We begin with a 66-residue minibinder that lays its third strand and its helix against a histidine kinase-like ATPase domain-containing protein from Geodermatophilaceae.

Here is the target: MNREPTSPVWPSAPPPAAEQGLTWSLDHVSQLPRVRAQLRRHLAEGRSEDPTPESTDLDDQLVLAFDEMASNALRHGGGGVVARVAPHGASWLVEVCDEAPVSPPTPAVDRDPSQGGLGLHLIAEMATAHGWHTHGRAKSVWALLPR

And here is the starting design: MKEKPKLLSITVEVTPVDEILWQVRIIGRFSSGKTYRMDIYQPRDEDPFDDFFQRKYKNMVKRFFN

Computed backbone of the complex, before any changes:
């Protein structure tokens, strides 16, 4: 399907509660190759069965979404980022939170992926739910990906 | 009379960000005249067209070339 991406506004909502998972403290995009490898290893180690084309596709979607979300936060933020991937029922929760030390309170921020954000459009198509919210000085962006 | 915009081409640009990092940029051009892009950051001492790049490229082709 030859389809130009649209620019959907991500809903303002807190992430759903999730179990314990993996968390990373990031401050530069150069860390992303290692973090992607760590996530992929975690997915492989957590699987009780041999991979199938379908489970490989789901793992790929998660790693792609994680990388795009973390990369966006690192490029747009002036400080560190906390990213996590955790189970939520039949889904993975991916959450990326900006840490904005000594910054003015940030109002709810509308993320505009149309300015070159092809990856966020792909996430919106892959995710079963997605959103963003602020609390205190932090802003988080989150998505639920099928597992 | 009017058709949905079509993806005309994909371009991949590999540029150094600094001494240790490549930016690999995948750019899609559409018949509407708009361009869209995705960026991947890769170590300079490794092949920038690794498995992760290939999966991201394949995903883009799947969703936007057909």

Every structure is modeled and every verdict on binding is a prediction drawn from it, with nothing measured.

The binder's strand follows the target's Gly116 and Leu118, with a backbone hydrogen bond to the latter. On the binder's helix, Phe52 rests against the target's Arg36, Val63, Leu64 and Asp67, while Arg55 and Lys56 form salt bridges to acidic target residues. Each step mutates the parent sequence, meaning the best binder so far.

Once Ile40Lys, Gln42Met and Asn59Ile are introduced, the design becomes a far weaker binder in the prediction. In the parent, strand residue Ile40 grazes the target's Arg36, Gln42 hydrogen-bonds to it, and helix residue Asn59 meets the target's Leu64. The variant cannot be placed reliably, so contacts cannot explain the loss.

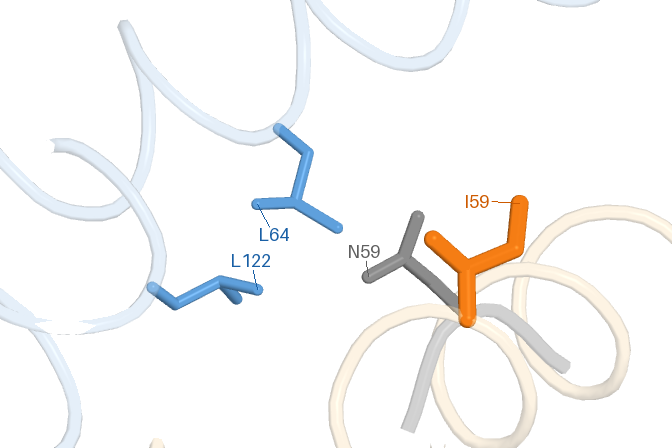
Asn59Ile beside target Leu64 and Leu122, with the old side chain gray, the new one orange and the target's residues blue. In every panel, a dashed line is a polar contact in that particular model; the text follows the consensus of the predictions, so the two can differ.

For Asn66Thr, the computed effect on binding is essentially null. The binder's last residue trades a backbone hydrogen bond with the target's Asn2 for one with its Met1, apparently an even exchange. We keep the parent.

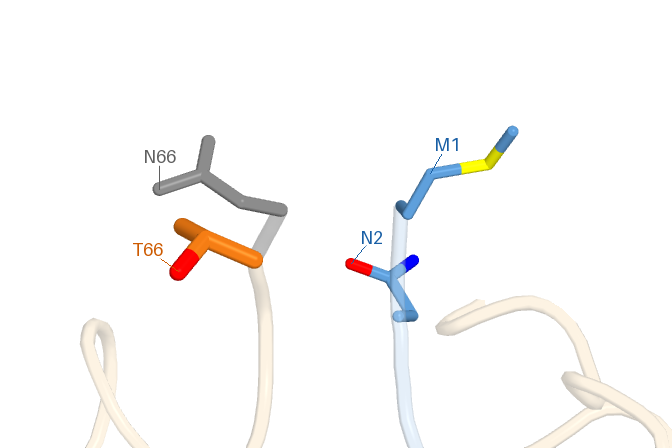
Asn66Thr beside target Met1 and Asn2.

The variant with Arg37Tyr, Gln42Lys and Asn59Tyr is expected to bind on par with the parent sequence. Tyr37 adds contact with the target's Gln115, and Tyr59 hydrogen-bonds to the target's Gln61. However, position 42 loses its hydrogen bond, and binder Lys34 its salt bridge to target Glu4. These changes may cancel, and none is kept.

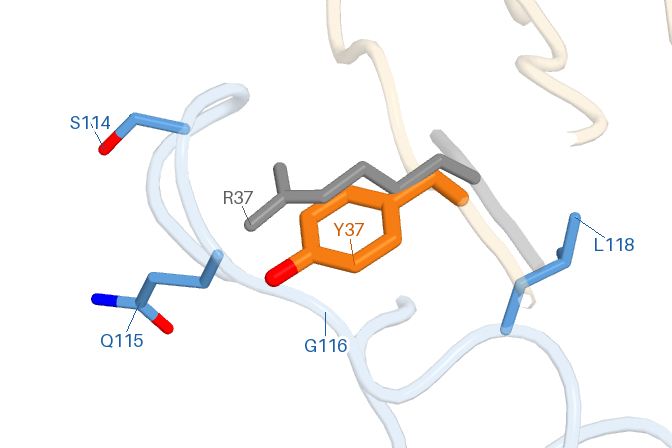
Arg37Tyr beside target Ser114, Gln115, Gly116 and Leu118.

With Arg55Ala and Met60Tyr, both in the helix, predicted binding parallels that of the parent, which stays. Ala55 sheds the salt bridge to target Asp60, but also removes a positive charge from beside target Arg40, plausibly an even trade. Tyr60 touches target Leu118 as methionine does.

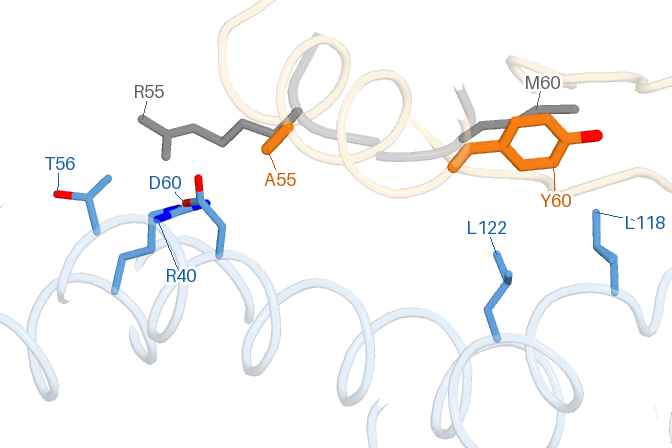
Arg55Ala and Met60Tyr with target Arg40, Asp60, Leu118 and Leu122.

Consider Arg37Tyr with Arg63Phe, which together improve predicted binding greatly. Tyr37 keeps the backbone bond to target Leu118 and adds one to target Gln115. In the helix, Phe63 retains arginine's contacts with the target's Leu122 and Met126 and also reaches its Glu125. An aromatic ring probably suits that largely nonpolar patch better than a charge does, although this step isolates neither mutation. Both enter the parent sequence.

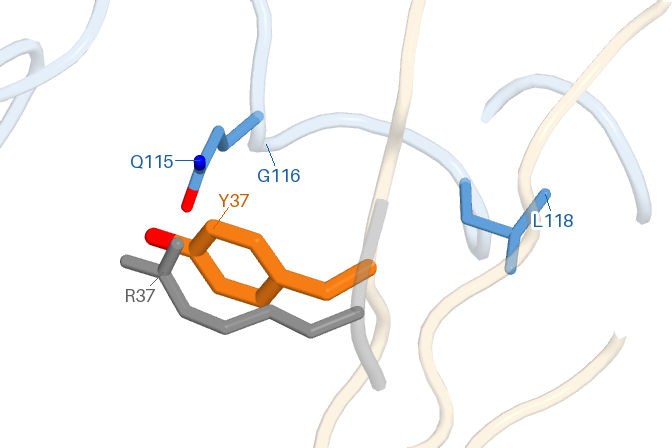
Arg37Tyr beside target Gln115, Gly116 and Leu118.

Once Phe30Leu, Gln42Met and Asn59Phe go in, modeled binding becomes weaker. Position 30, in the second strand, moves from the target's Leu118 to its Glu4. Met42 loses the hydrogen bond to target Arg36, and Phe59 gives up one to target Gln61, lying instead against the target's Leu118, His121 and Leu122. The whole binder shifts, making blame hard to assign, and we drop all three.

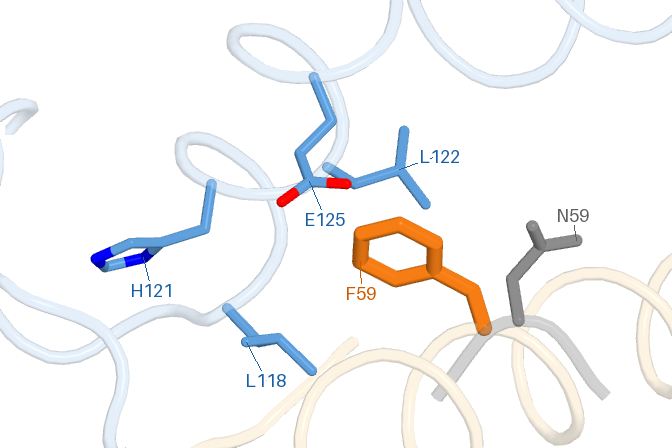
Asn59Phe near target Leu118, His121, Leu122 and Glu125, with the old binder laid onto the new pose.

For Thr35Ser, Asp39Leu and Asp50Asn together, the predicted effect is favorable. On the strand, Asp39 only skims the target's Glu68, Ser71 and Arg75, whereas Leu39 settles against that arginine. Leucine may suit the hydrocarbon stretch of its side chain, while also removing an acid from near a glutamate. Position 35 remains marginal and loop position 50 makes no lasting contact, but neither can be ruled out. All three carry forward.

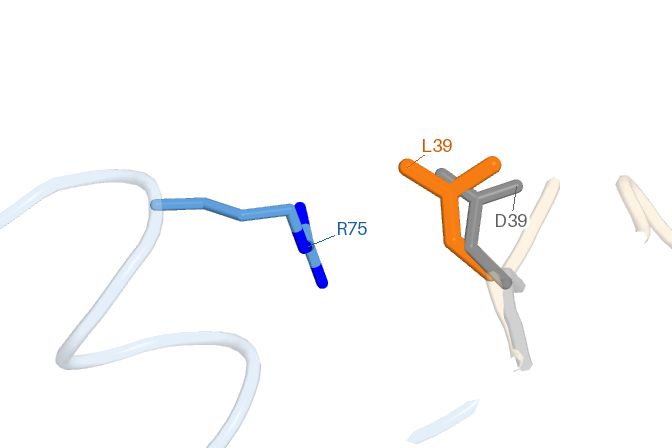
Asp39Leu beside target Arg75.

The Arg55Leu variant is expected to bind more strongly than the parent sequence. Leucine gives up the salt bridge to target Asp60 but still touches that residue, ends the repulsion with target Arg40, and reaches target Leu64. The binder also shifts, bringing its Leu7 against target Asn2. Since alanine, tried alongside Met60Tyr, removes the charge without a gain, the added nonpolar contact probably matters. We keep Leu55.

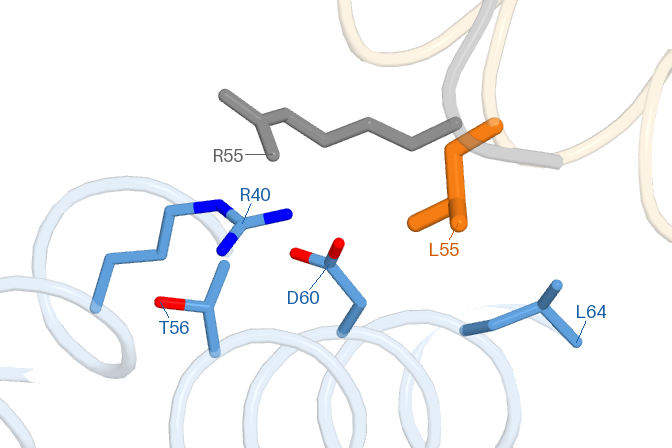
Arg55Leu among target Arg40, Thr56, Asp60 and Leu64.

With Thr15Lys, Val17Leu and Gln42Val, computed binding falls far below the parent's. The first-strand positions, 15 and 17, make little or no contact before or after. Val42 loses the hydrogen bond to target Arg36, and the binder's Leu7 and Phe30 release the target's Asn2 and Arg3. The local changes hardly explain so large a drop. The parent stands.

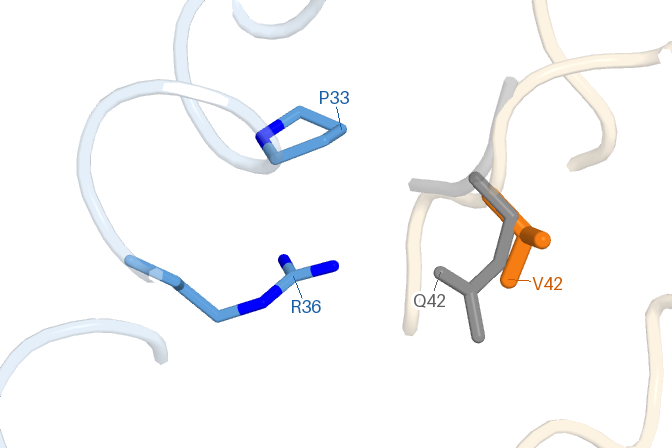
Gln42Val with target Pro33 and Arg36.

Consider Leu55Thr with Phe64Ile, which worsen predicted binding sharply. In the parent, Leu55 meets the target's Asp60 and Leu64, while Phe64 touches target Leu118 and bonds through its backbone to target Arg3. Neither replacement holds a contact, and the binder moves. Both branch at the beta carbon, which may sit poorly in a helix. Neither is kept.

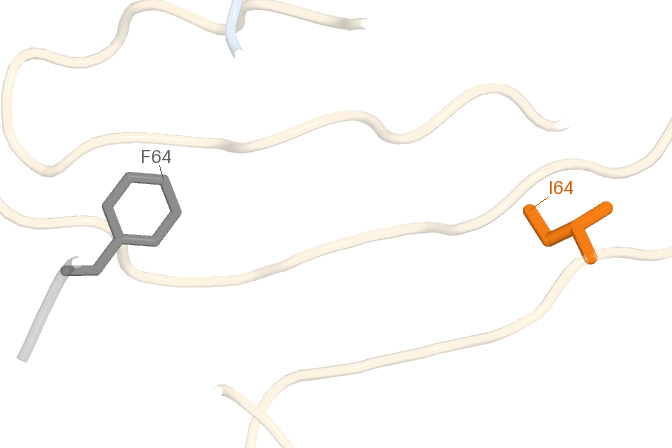
Phe64Ile, with the old binder laid onto the new pose and no target residue close enough to draw.

Once Lys6Ala and Lys56Tyr are introduced, modeled binding is neither tighter nor weaker. Loop position 6 just brushes target Asn2 either way. Tyr56 replaces salt bridges to the target's Asp67 and Glu68 with hydrogen bonds, and binder Asp51 gains a salt bridge to target Arg40, which together may compensate. The parent is unchanged.

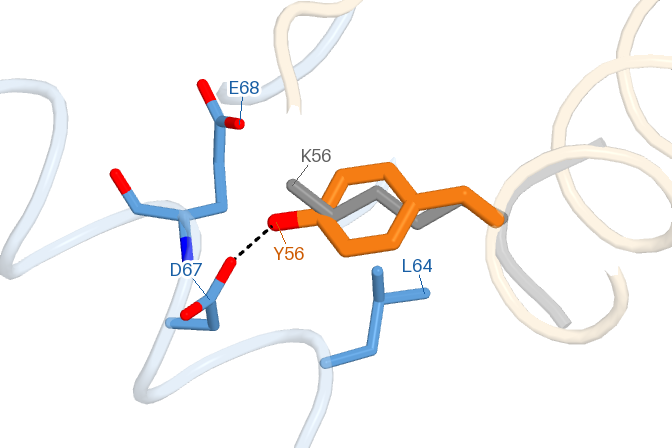
Lys56Tyr beside target Leu64, Asp67 and Glu68.

For Ser32Asn, Leu39Val and Lys56Asp, the computed effect is unfavorable. Loop residue Asn32 loses serine's hydrogen bond to target Glu4, and the shorter Val39 scarcely reaches target Arg75. Asp56 forfeits the salt bridges to the target's Asp67 and Glu68, where another acid is presumably unwelcome. Any of these could contribute, and none goes forward.

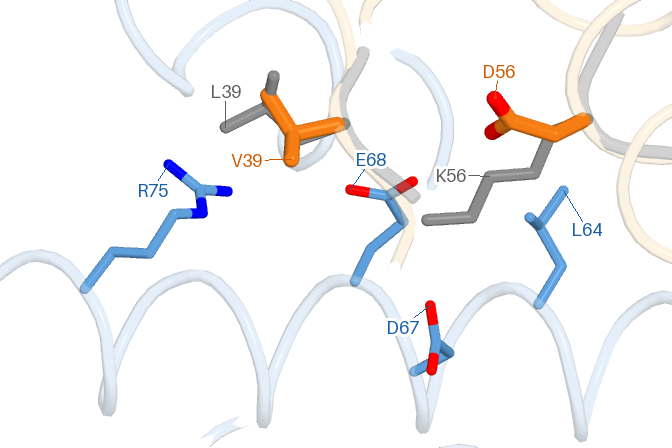
Lys56Asp and Leu39Val with target Leu64, Asp67, Glu68 and Arg75.

The variant with Phe30Gln, Gln42Tyr and Pro43Ile is expected to bind more weakly than the parent sequence. Gln30 lacks the ring's contacts with the target's Arg3 and Glu4, and Tyr42 loses the hydrogen bond to target Arg36. Ile43 preserves proline's contact with target Pro33, so the other two seem likelier causes. We set all three aside.

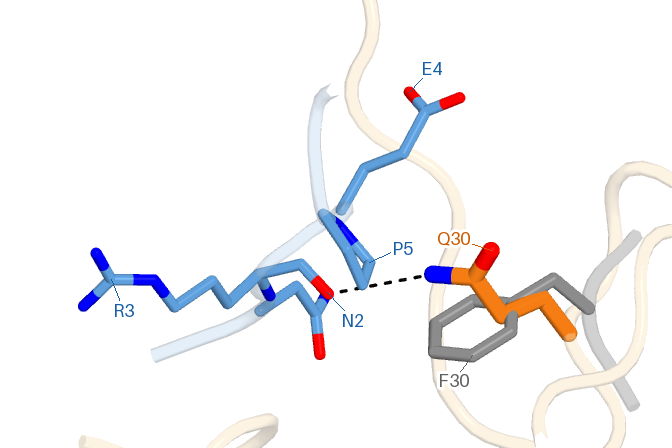
Phe30Gln with target Asn2, Arg3, Glu4 and Pro5.

The Pro43Phe variant's predicted binding matches the parent's. At this strand position either residue rests against target Pro33, and the larger ring finds no additional partner, which may be why nothing is gained. Proline stays.

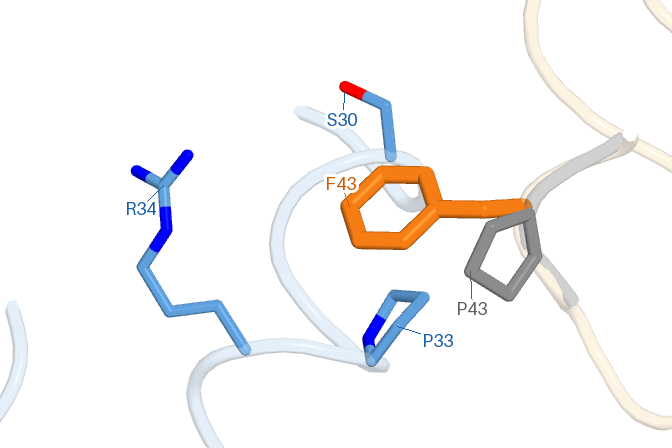
Pro43Phe beside target Ser30, Pro33 and Arg34.

Consider Leu55Lys with Phe63Lys, which greatly weaken modeled binding. Lys55 restores the salt bridge to target Asp60, but loses target Leu64 and returns a positive charge to the vicinity of target Arg40. Phe63 by now spans the target's Arg3, Pro5, Leu118, His121, Leu122 and Glu125, of which lysine keeps only Leu122. The salt bridge apparently cannot repay so much lost packing, and we retain the parent.

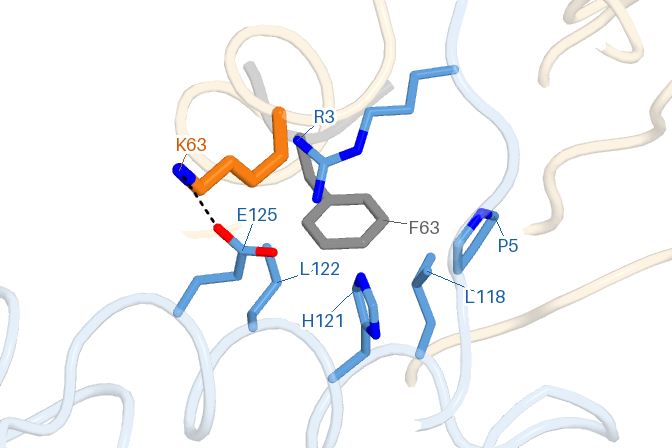
Phe63Lys with target Arg3, Pro5, Leu118, His121, Leu122 and Glu125.

Once Tyr36Lys and Tyr37Asn are introduced, predicted binding becomes far weaker. Tyr36 hydrogen-bonds to the target's Glu4 and covers its Pro5, Gly116 and Leu118, while lysine keeps only the last. Asn37 touches target Gln115 but loses the backbone bonds to the target's Gly116 and Leu118. The rings may help hold the strand in position for those bonds, and both tyrosines remain.

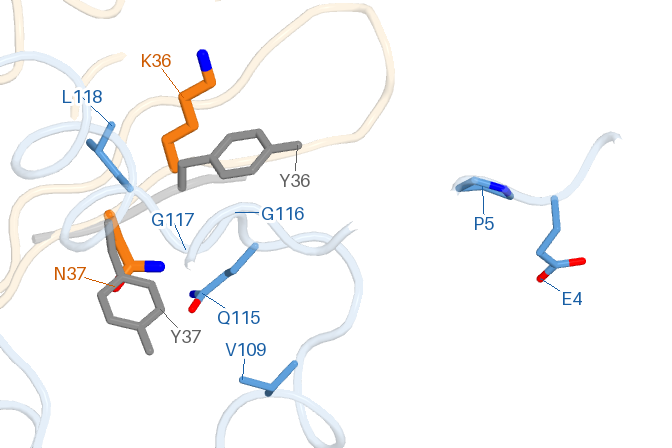
Tyr37Asn and Tyr36Lys with target Glu4, Pro5 and Gln115 through Leu118.

For Arg25Ala with Leu55Asp, the predicted effect is strongly unfavorable. Ala25, in the second strand, loses only a glancing contact with target Gln115. Asp55 gains a salt bridge to the target's Arg40, but sits near its like-charged Asp60 and leaves its Leu64. Binder Ser35 also loses its backbone bonds to the target. Either charge at position 55 seems to meet a repelling neighbor. Neither mutation is kept.

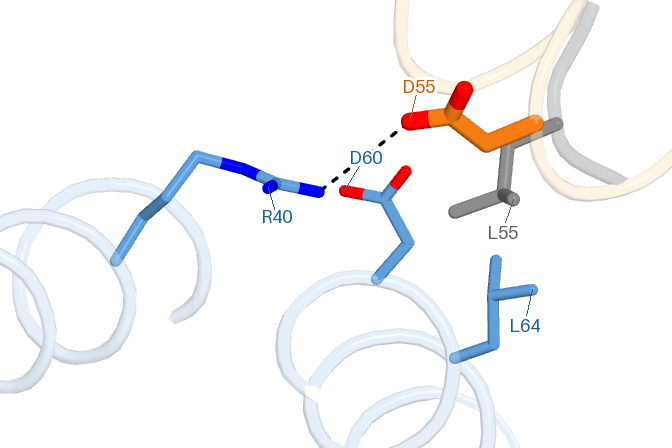
Leu55Asp among target Arg40, Asp60 and Leu64.

The Gln42Met variant is expected to bind about as well as the parent sequence, which stays. Methionine loses the hydrogen bond to the target's Arg36 and only skirts that residue and its Pro33. The bond therefore looks dispensable here, so losing it is unlikely by itself to explain the earlier drops involving position 42.

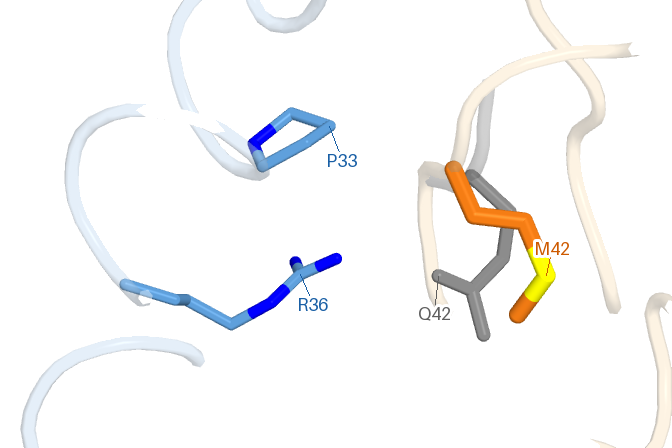
Gln42Met beside target Pro33 and Arg36.

The best design overall carries Thr35Ser, Arg37Tyr, Asp39Leu, Asp50Asn, Arg55Leu and Arg63Phe. It is predicted to bind far better than the start, with a confidently modeled interface.

Its sequence is: MKEKPKLLSITVEVTPVDEILWQVRIIGRFSSGKSYYMLIYQPRDEDPFNDFFQLKYKNMVKFFFN

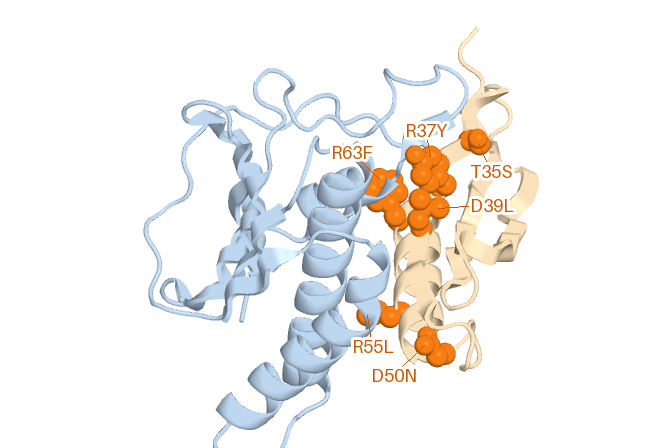
The final complex, with the target pale blue, the binder pale orange and the side chains that differ from the start as orange spheres.

So what does this target want? The predictions favor a binder strand whose Ser35 and Tyr37 pair, backbone to backbone, with the target's Ser114, Gly116 and Leu118, supported by an aromatic Tyr36 and by a nonpolar Leu39 against target Arg75. On the binder's helix, they favor leucine at 55, uncharged between the target's Arg40 and Asp60 and long enough to reach its Leu64. They also favor aromatic rings at binder positions 30, 63 and 64, around the target's N-terminus and its Leu118 patch, and a positive charge or hydrogen-bond donor at 56, facing the target's Asp67 and Glu68. Binder Phe52 is well embedded but untested, while 42 tolerates methionine and 43 phenylalanine.

The predictions disfavor designs with a charge at 55 or 63, an acid at 56, beta-branched residues at 55 and 64, or nonaromatic polar replacements for the paired tyrosines. Most of these preferences come from mutations made together, so the most direct lesson is at position 55: where opposite target charges sit side by side, a well-fitted nonpolar residue can be predicted to do better than a salt bridge.